Researcher: Our target is the protein component of ribonuclease P from a Chloroflexota bacterium. The binder is an antibody Fv, with each chain numbered sequentially.

Target: MLPKRHRLTRSQDFTRARRFGRSSGSTLIALYLLPVRSSDIRIGFSVSKKIGKATIRNRVKRRMREAVRCHLPKLKPGQDLVFIARPAAAQASYGDLAEAIAHLLRRRGALVERMERAPNA

Starting design: VH: QVQLVQSGGEVKKPGASVKVSCKASGYTFDDHDLSWVRQAPGQGLEWMGWIFPLIGETNYEQKFQGRVTMTTDTSTGTAYMELRSLTSDDTAVYYCARDYLQEVWDDPREDDAVWGQGTTVTVSS VL: DIQLTQSPDSLAVSLGERATINCKSSQSLYHSDIKKNALAWYQQKPGQPPKLLIYWASTRASGVPDRFSGSGSGTDFTLTISSLQAEDVAVYYCQQVAGDLYTFGGGTKVDIK

Backbone model:
Amino acid sequence: MLPKRHRLTRSQDFTRARRFGRSSGSTLIALYLLPVRSSDIRIGFSVSKKIGKATIRNRVKRRMREAVRCHLPKLKPGQDLVFIARPAAAQASYGDLAEAIAHLLRRRGALVERMERAPNA
Amino acid sequence: QVQLVQSGGEVKKPGASVKVSCKASGYTFDDHDLSWVRQAPGQGLEWMGWIFPLIGETNYEQKFQGRVTMTTDTSTGTAYMELRSLTSDDTAVYYCARDYLQEVWDDPREDDAVWGQGTTVTVSS
Amino acid sequence: DIQLTQSPDSLAVSLGERATINCKSSQSLYHSDIKKNALAWYQQKPGQPPKLLIYWASTRASGVPDRFSGSGSGTDFTLTISSLQAEDVAVYYCQQVAGDLYTFGGGTKVDIK
């Protein structure tokens, strides 16, 4: 349920982000992040062929999309993000997928920093 | 250490097929494109295609479309290139290569490109 | 498809002198998002696989001597060997990875004059 403007839908844009993006991953998910000149944020999703039937692959892809959507207000502008589920994701709970995504986004600097001031700073 | 080790040389007759293997080690095999490149005797380098193992995405040079199939076995970290309907023009050394494009945050390796040792395929009538 | 044209086809250079190899692309290899040109230079000696020398048009690969340098942008690129050594006798190839299909230049054979 990502807004249309945030969908990385063209196959050539997906492949470009994957090929030129810097990669990181967990046991469940590979992330490819490509800085882009526009202020846009575009997000693409795919799954390993080893995950199984189309129904399982579509379910995993949908869950990843949902997990990323809650971070959307905090994503840095000017990024193409590609998430690819590894085979282990077929057995993972939604909570495990969501935690893996949150971890990758925080660790790889994909989120804007909070402008938080301690009272005594 | 990143390594690509290829199968041994082969002699084939015209019309046959050949399947060359490339065993990868020392990196996350699924996460990188792997290219196949050939070189006929006395000739330059000719890119044949790449495969991205994680999702099975392939891209073949037009000349080989319909005759080449690139596959992987991700459980063993092995790539395969099969070339069908061989002619004498297919006599060449065949290389697998990981390119330099993808940087990995969690991998401190400094090798930017890695090539297999090459596999000689000879097609004689 | 992106075509690469290397010149010259062969080059004879005296030891210690400069060797210059050109590569011209049919389309720009510049990626504005990453601010880099997707061009590489390879060296190949007989019986060996190609060895990466330069990537992103001007970045020297690990272990490559300082006498090798790459330059250029867009469609015109140059490999320079500032002081040719005996071990630099080889064939040199440019390669592009900007398009969907990777391509190599035709090669430039460098010999000692």

What is the site like?

Modeller: It spans helices, strands and loops, mixing basic residues such as Arg18, Arg19 and Arg86 with the hydrophobic Phe20, Tyr32 and Ile84. All structures here are computed, so every effect on binding is a prediction.

Researcher: What happens to binding with heavy-chain Phe52His and Gln102Leu?

Modeller: Predicted binding gets much weaker, and no reliable pose emerges. Originally, Phe52 packs against target Arg18, Tyr32 and Ile84, while Gln102 hydrogen-bonds to the Arg18 backbone. Histidine is more polar and leucine's side chain cannot hydrogen-bond, so either could be responsible.

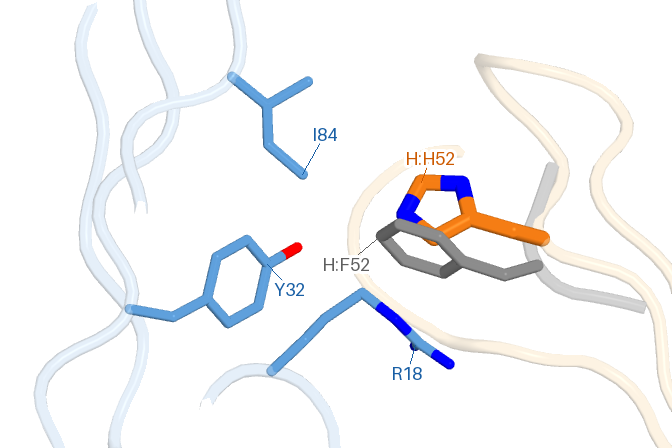
Heavy-chain Phe52His overlaid on the earlier pose by target Arg18, Tyr32 and Ile84, with the old side chain gray, the new orange and target residues blue. Here and below, any dashes link polar atoms that lie close in one sampled model; the text counts only contacts that most of the models share.

Researcher: Does heavy-chain Asp33Tyr with Val104Met enhance binding?

Modeller: No, it sharply reduces predicted binding, leaving no dependable pose. Tyrosine cannot replace Asp33's salt bridge to target Arg18. Val104 only grazes target Arg22 and Ser23, so I suspect the lost charge, though the changes aren't separated.

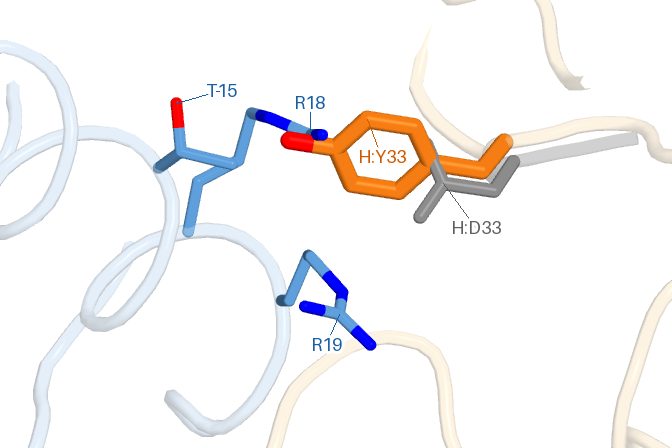
Heavy-chain Asp33Tyr overlaid on the earlier pose, near target Thr15, Arg18 and Arg19.

Researcher: Does heavy-chain Ile55Thr raise, lower or preserve binding?

Modeller: It lowers predicted binding. Both side chains touch target Ile84, but the smaller, more polar threonine probably suits that hydrophobic neighbour less. Light-chain Asp33 also stops packing against target Arg16.

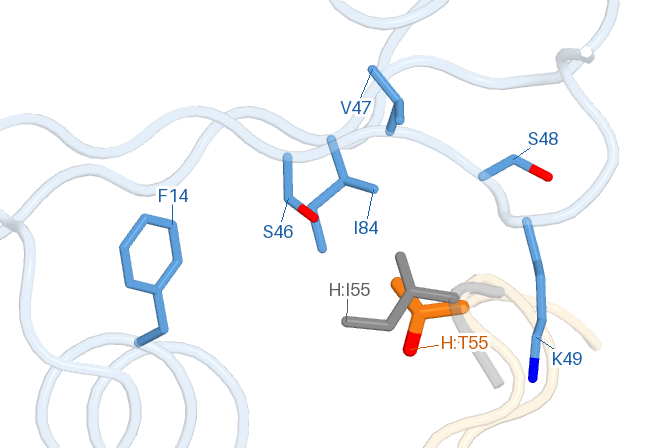
Heavy-chain Ile55Thr with target residues including Phe14, Val47 and Ile84.

Researcher: Would heavy-chain Phe52Leu hurt or help?

Modeller: It hurts predicted binding badly, with no trustworthy pose. Leucine is still hydrophobic, which suggests that packing against target Arg18, Tyr32 and Ile84 needs phenylalanine's broad, flat ring.

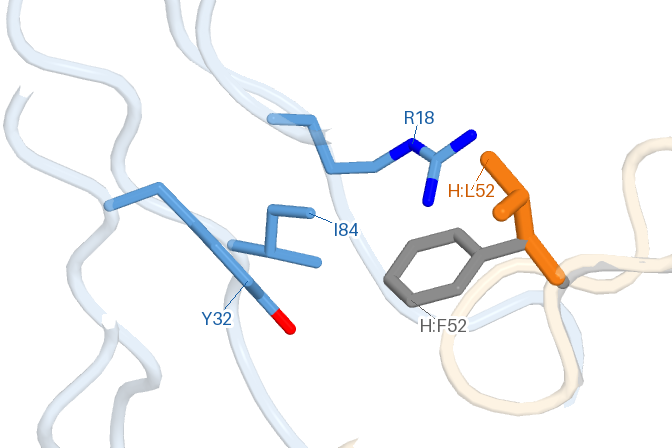
Heavy-chain Phe52Leu overlaid on the earlier pose, beside target Arg18, Tyr32 and Ile84.

Researcher: What do you predict for complex formation with light-chain Tyr102Asn?

Modeller: It is predicted to be favoured, and this becomes the working design. Asparagine keeps tyrosine's hydrogen bond to target Arg19 without the ring's packing, and light-chain Asp33 loses its packing on Arg16. A compact polar group seems sufficient, but these contacts don't explain the gain.

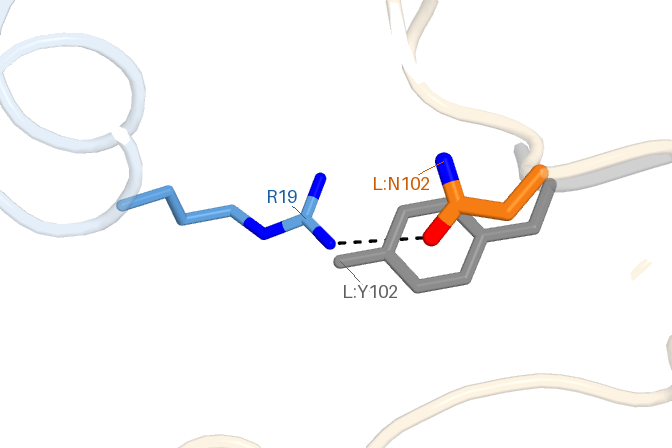
Light-chain Tyr102Asn beside target Arg19.

Researcher: What happens if we go with heavy-chain Asp106Gly?

Modeller: Predicted binding is roughly unchanged, so we keep aspartate. It forms salt bridges with target Arg107 and Arg108 and hydrogen-bonds to Ser24 and the Gly25 backbone. Glycine holds none of these, so they apparently add little overall.

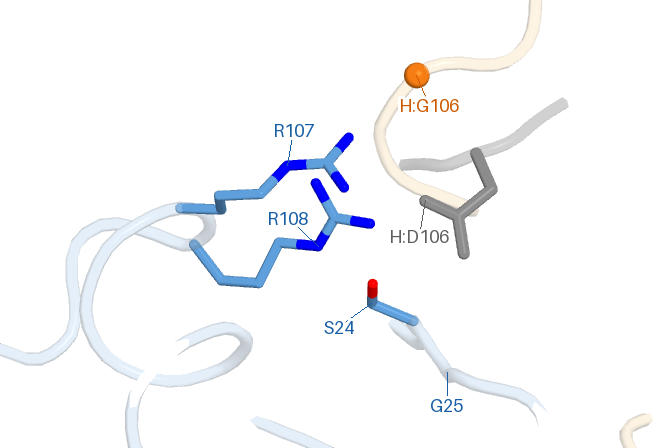
Heavy-chain Asp106Gly with target Ser24, Gly25, Arg107 and Arg108.

Researcher: Do heavy-chain Asp31Glu and Asp33Glu together enhance binding?

Modeller: No, they reduce predicted binding. The salt bridges survive, from position 31 to target Arg86 and from 33 to Arg18 and Arg19. Despite some new contacts, heavy-chain Trp50 loses its packing on target Thr15 and Arg19, and heavy-chain Glu57 its hydrogen bond to Thr15. The longer acids may displace their neighbours.

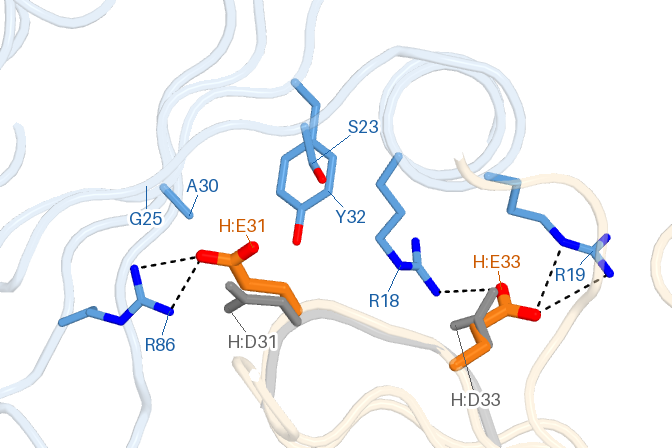
Heavy-chain Asp31Glu and Asp33Glu with target residues including Arg18, Arg19, Tyr32 and Arg86.

Researcher: Is binding raised, lowered or preserved by heavy-chain Glu103Lys?

Modeller: Predicted binding rises, and lysine joins the working design. Both residues pair backbone to backbone with target Ser23, which doesn't require a particular charge. The contacts leave the improvement unexplained, especially with target Arg22's positive charge nearby.

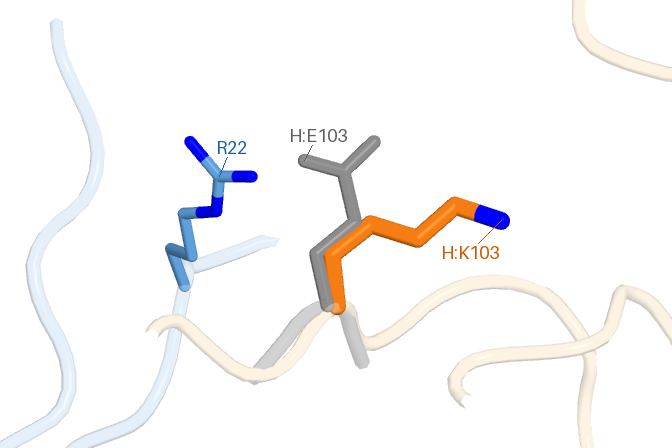
Heavy-chain Glu103Lys beside target Arg22.

Researcher: Does heavy-chain Leu101Glu with light-chain Asn102Gln hurt or help?

Modeller: The pair hurts predicted binding, so neither stays. Leucine packs against target Arg19 and Phe20, whereas glutamate finds no lasting contact. Glutamine merely brushes Arg19, losing asparagine's hydrogen bond. Backbone bonds from heavy-chain Asp31 to target Tyr32 and heavy-chain Trp105 to target Ser23 also disappear. Either change could contribute.

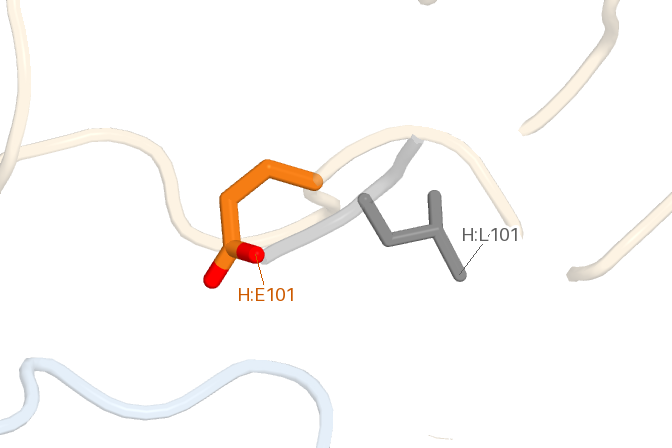
Heavy-chain Leu101Glu, with the earlier binder overlaid on the new pose.

Researcher: How would light-chain Asp33Asn affect complex formation?

Modeller: It is predicted to be essentially unaffected, so aspartate stays. Asparagine gives up the salt bridge to target Arg16 and the backbone bond with Arg37, suggesting that neither is essential.

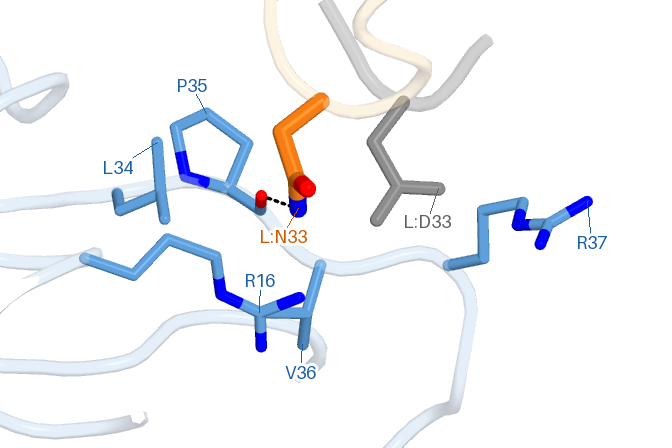
Light-chain Asp33Asn near target Arg16, Val36 and Arg37, with the earlier binder overlaid on the new pose.

Researcher: What happens to binding with heavy-chain Gly56Asp?

Modeller: Very little in the prediction, so glycine remains. Neither residue steadily touches the target, although heavy-chain Leu54 gains packing on target Arg86. The added acid finds no lasting partner.

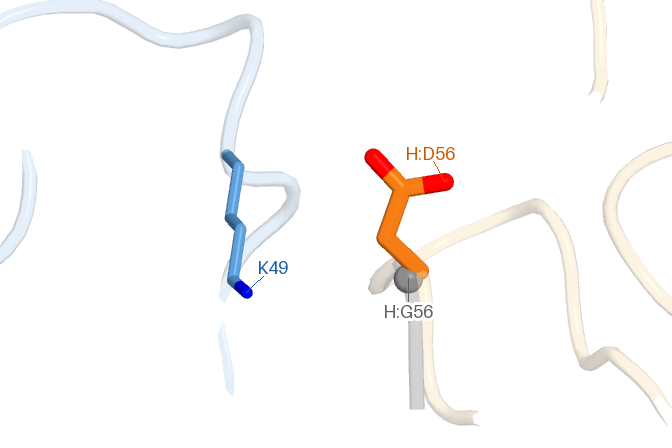
Heavy-chain Gly56Asp near target Lys49.

Researcher: Does light-chain Gly99Thr enhance binding?

Modeller: No, predicted binding is about the same, and the working design stands. Where glycine has no steady contact, threonine makes a backbone hydrogen bond to target Arg19, and light-chain Asp100 gains a salt bridge there. Heavy-chain Asp33 loses its packing on that arginine, perhaps offsetting them.

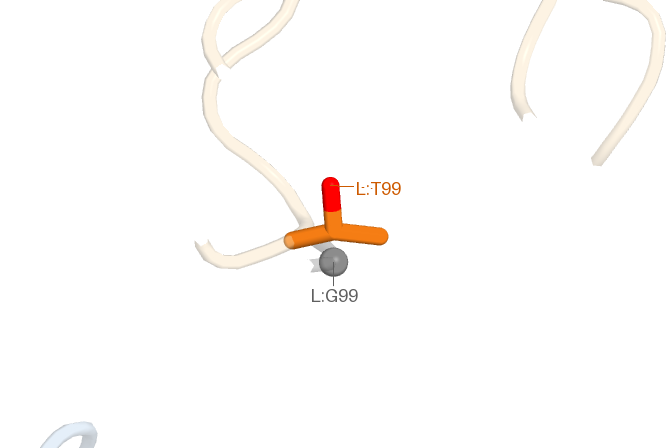
Light-chain Gly99Thr in close-up.

Researcher: Does combining heavy-chain Tyr100Trp with light-chain Gly99Thr raise, lower or preserve binding?

Modeller: It raises predicted binding, and both enter the working design. The light-chain contacts with target Arg19 reappear, while heavy-chain Asp99 loses its salt bridge there. Light-chain His31 and Asp33 gain hydrogen bonds to target Arg16 and the Arg37 backbone, respectively. Since threonine alone is neutral, tryptophan seems to matter, by itself or in combination. Like tyrosine, it has no steady target contact, so it may act by shaping the loops.

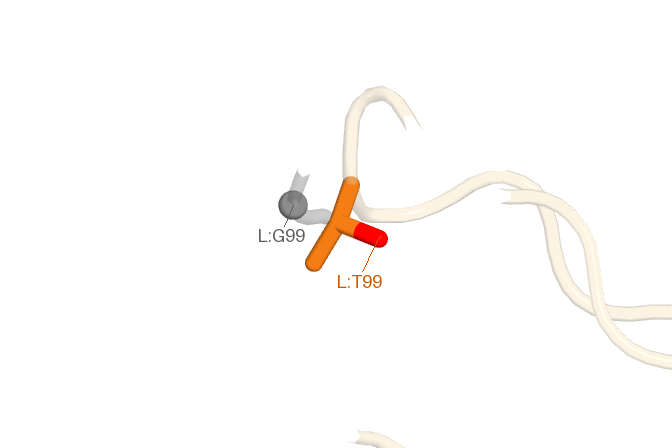
Light-chain Gly99Thr in this candidate.

Researcher: Would heavy-chain Phe52Tyr with Leu54Phe hurt or help?

Modeller: They hurt predicted binding greatly and are dropped. Tyr52 keeps target Arg18 and Ile84 but loses Tyr32. Phe54 adds packing around target Ala85 and Arg86, yet loses leucine's backbone bond to Ser48. Heavy-chain Ile55 also leaves target Ile84, and heavy-chain Lys103 loses its backbone pairing with Ser23. Extra bulk from either change may crowd this patch.

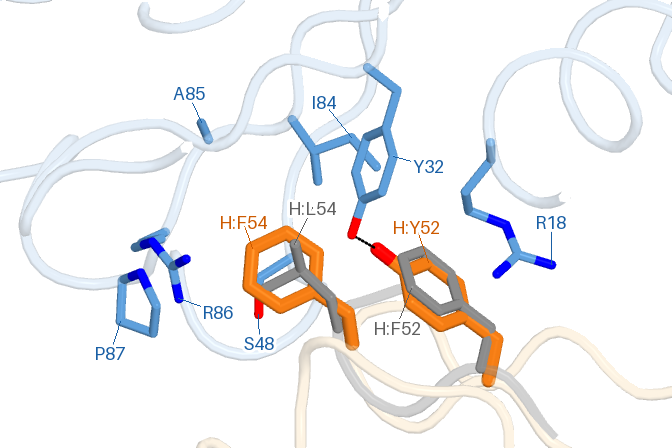
Heavy-chain Phe52Tyr and Leu54Phe with target residues including Arg18, Tyr32, Ser48, Ile84 and Arg86.

Researcher: Which candidate is best overall?

Modeller: The one carrying heavy-chain Tyr100Trp and Glu103Lys with light-chain Gly99Thr and Tyr102Asn. Its predicted binding is far better than the starting design's, with a confidently modelled interface.

Final design: VH: QVQLVQSGGEVKKPGASVKVSCKASGYTFDDHDLSWVRQAPGQGLEWMGWIFPLIGETNYEQKFQGRVTMTTDTSTGTAYMELRSLTSDDTAVYYCARDWLQKVWDDPREDDAVWGQGTTVTVSS VL: DIQLTQSPDSLAVSLGERATINCKSSQSLYHSDIKKNALAWYQQKPGQPPKLLIYWASTRASGVPDRFSGSGSGTDFTLTISSLQAEDVAVYYCQQVATDLNTFGGGTKVDIK

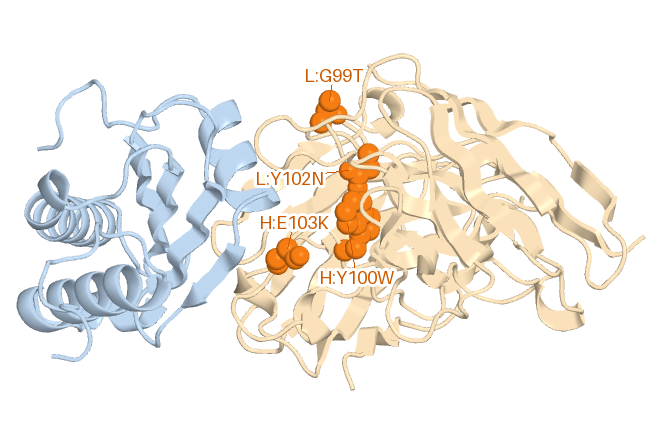
The final complex, with the target pale blue, the binder pale orange and the changed side chains as orange spheres.

Researcher: What does this target want from a binder?

Modeller: The predictions favour a closely fitted hydrophobic patch around target Tyr32 and Ile84, made from heavy-chain Phe52, Leu54 and Ile55. They favour short acids at heavy-chain 31 and 33, facing target Arg86, Arg18 and Arg19, and probably leucine at heavy-chain 101 against Phe20. Heavy-chain Lys103 and Trp105 pair with the target's Ser23 backbone. Light-chain 102 does best as a compact polar residue, and heavy-chain Trp100 works alongside light-chain Thr99.

They argue against shrinking Phe52, making Ile55 polar, enlarging the patch's side chains together or lengthening both acids. They also caution against assuming that a basic target rewards every acid: those at heavy-chain 106 and light-chain 33 appear dispensable, and heavy-chain 103 fares better as lysine.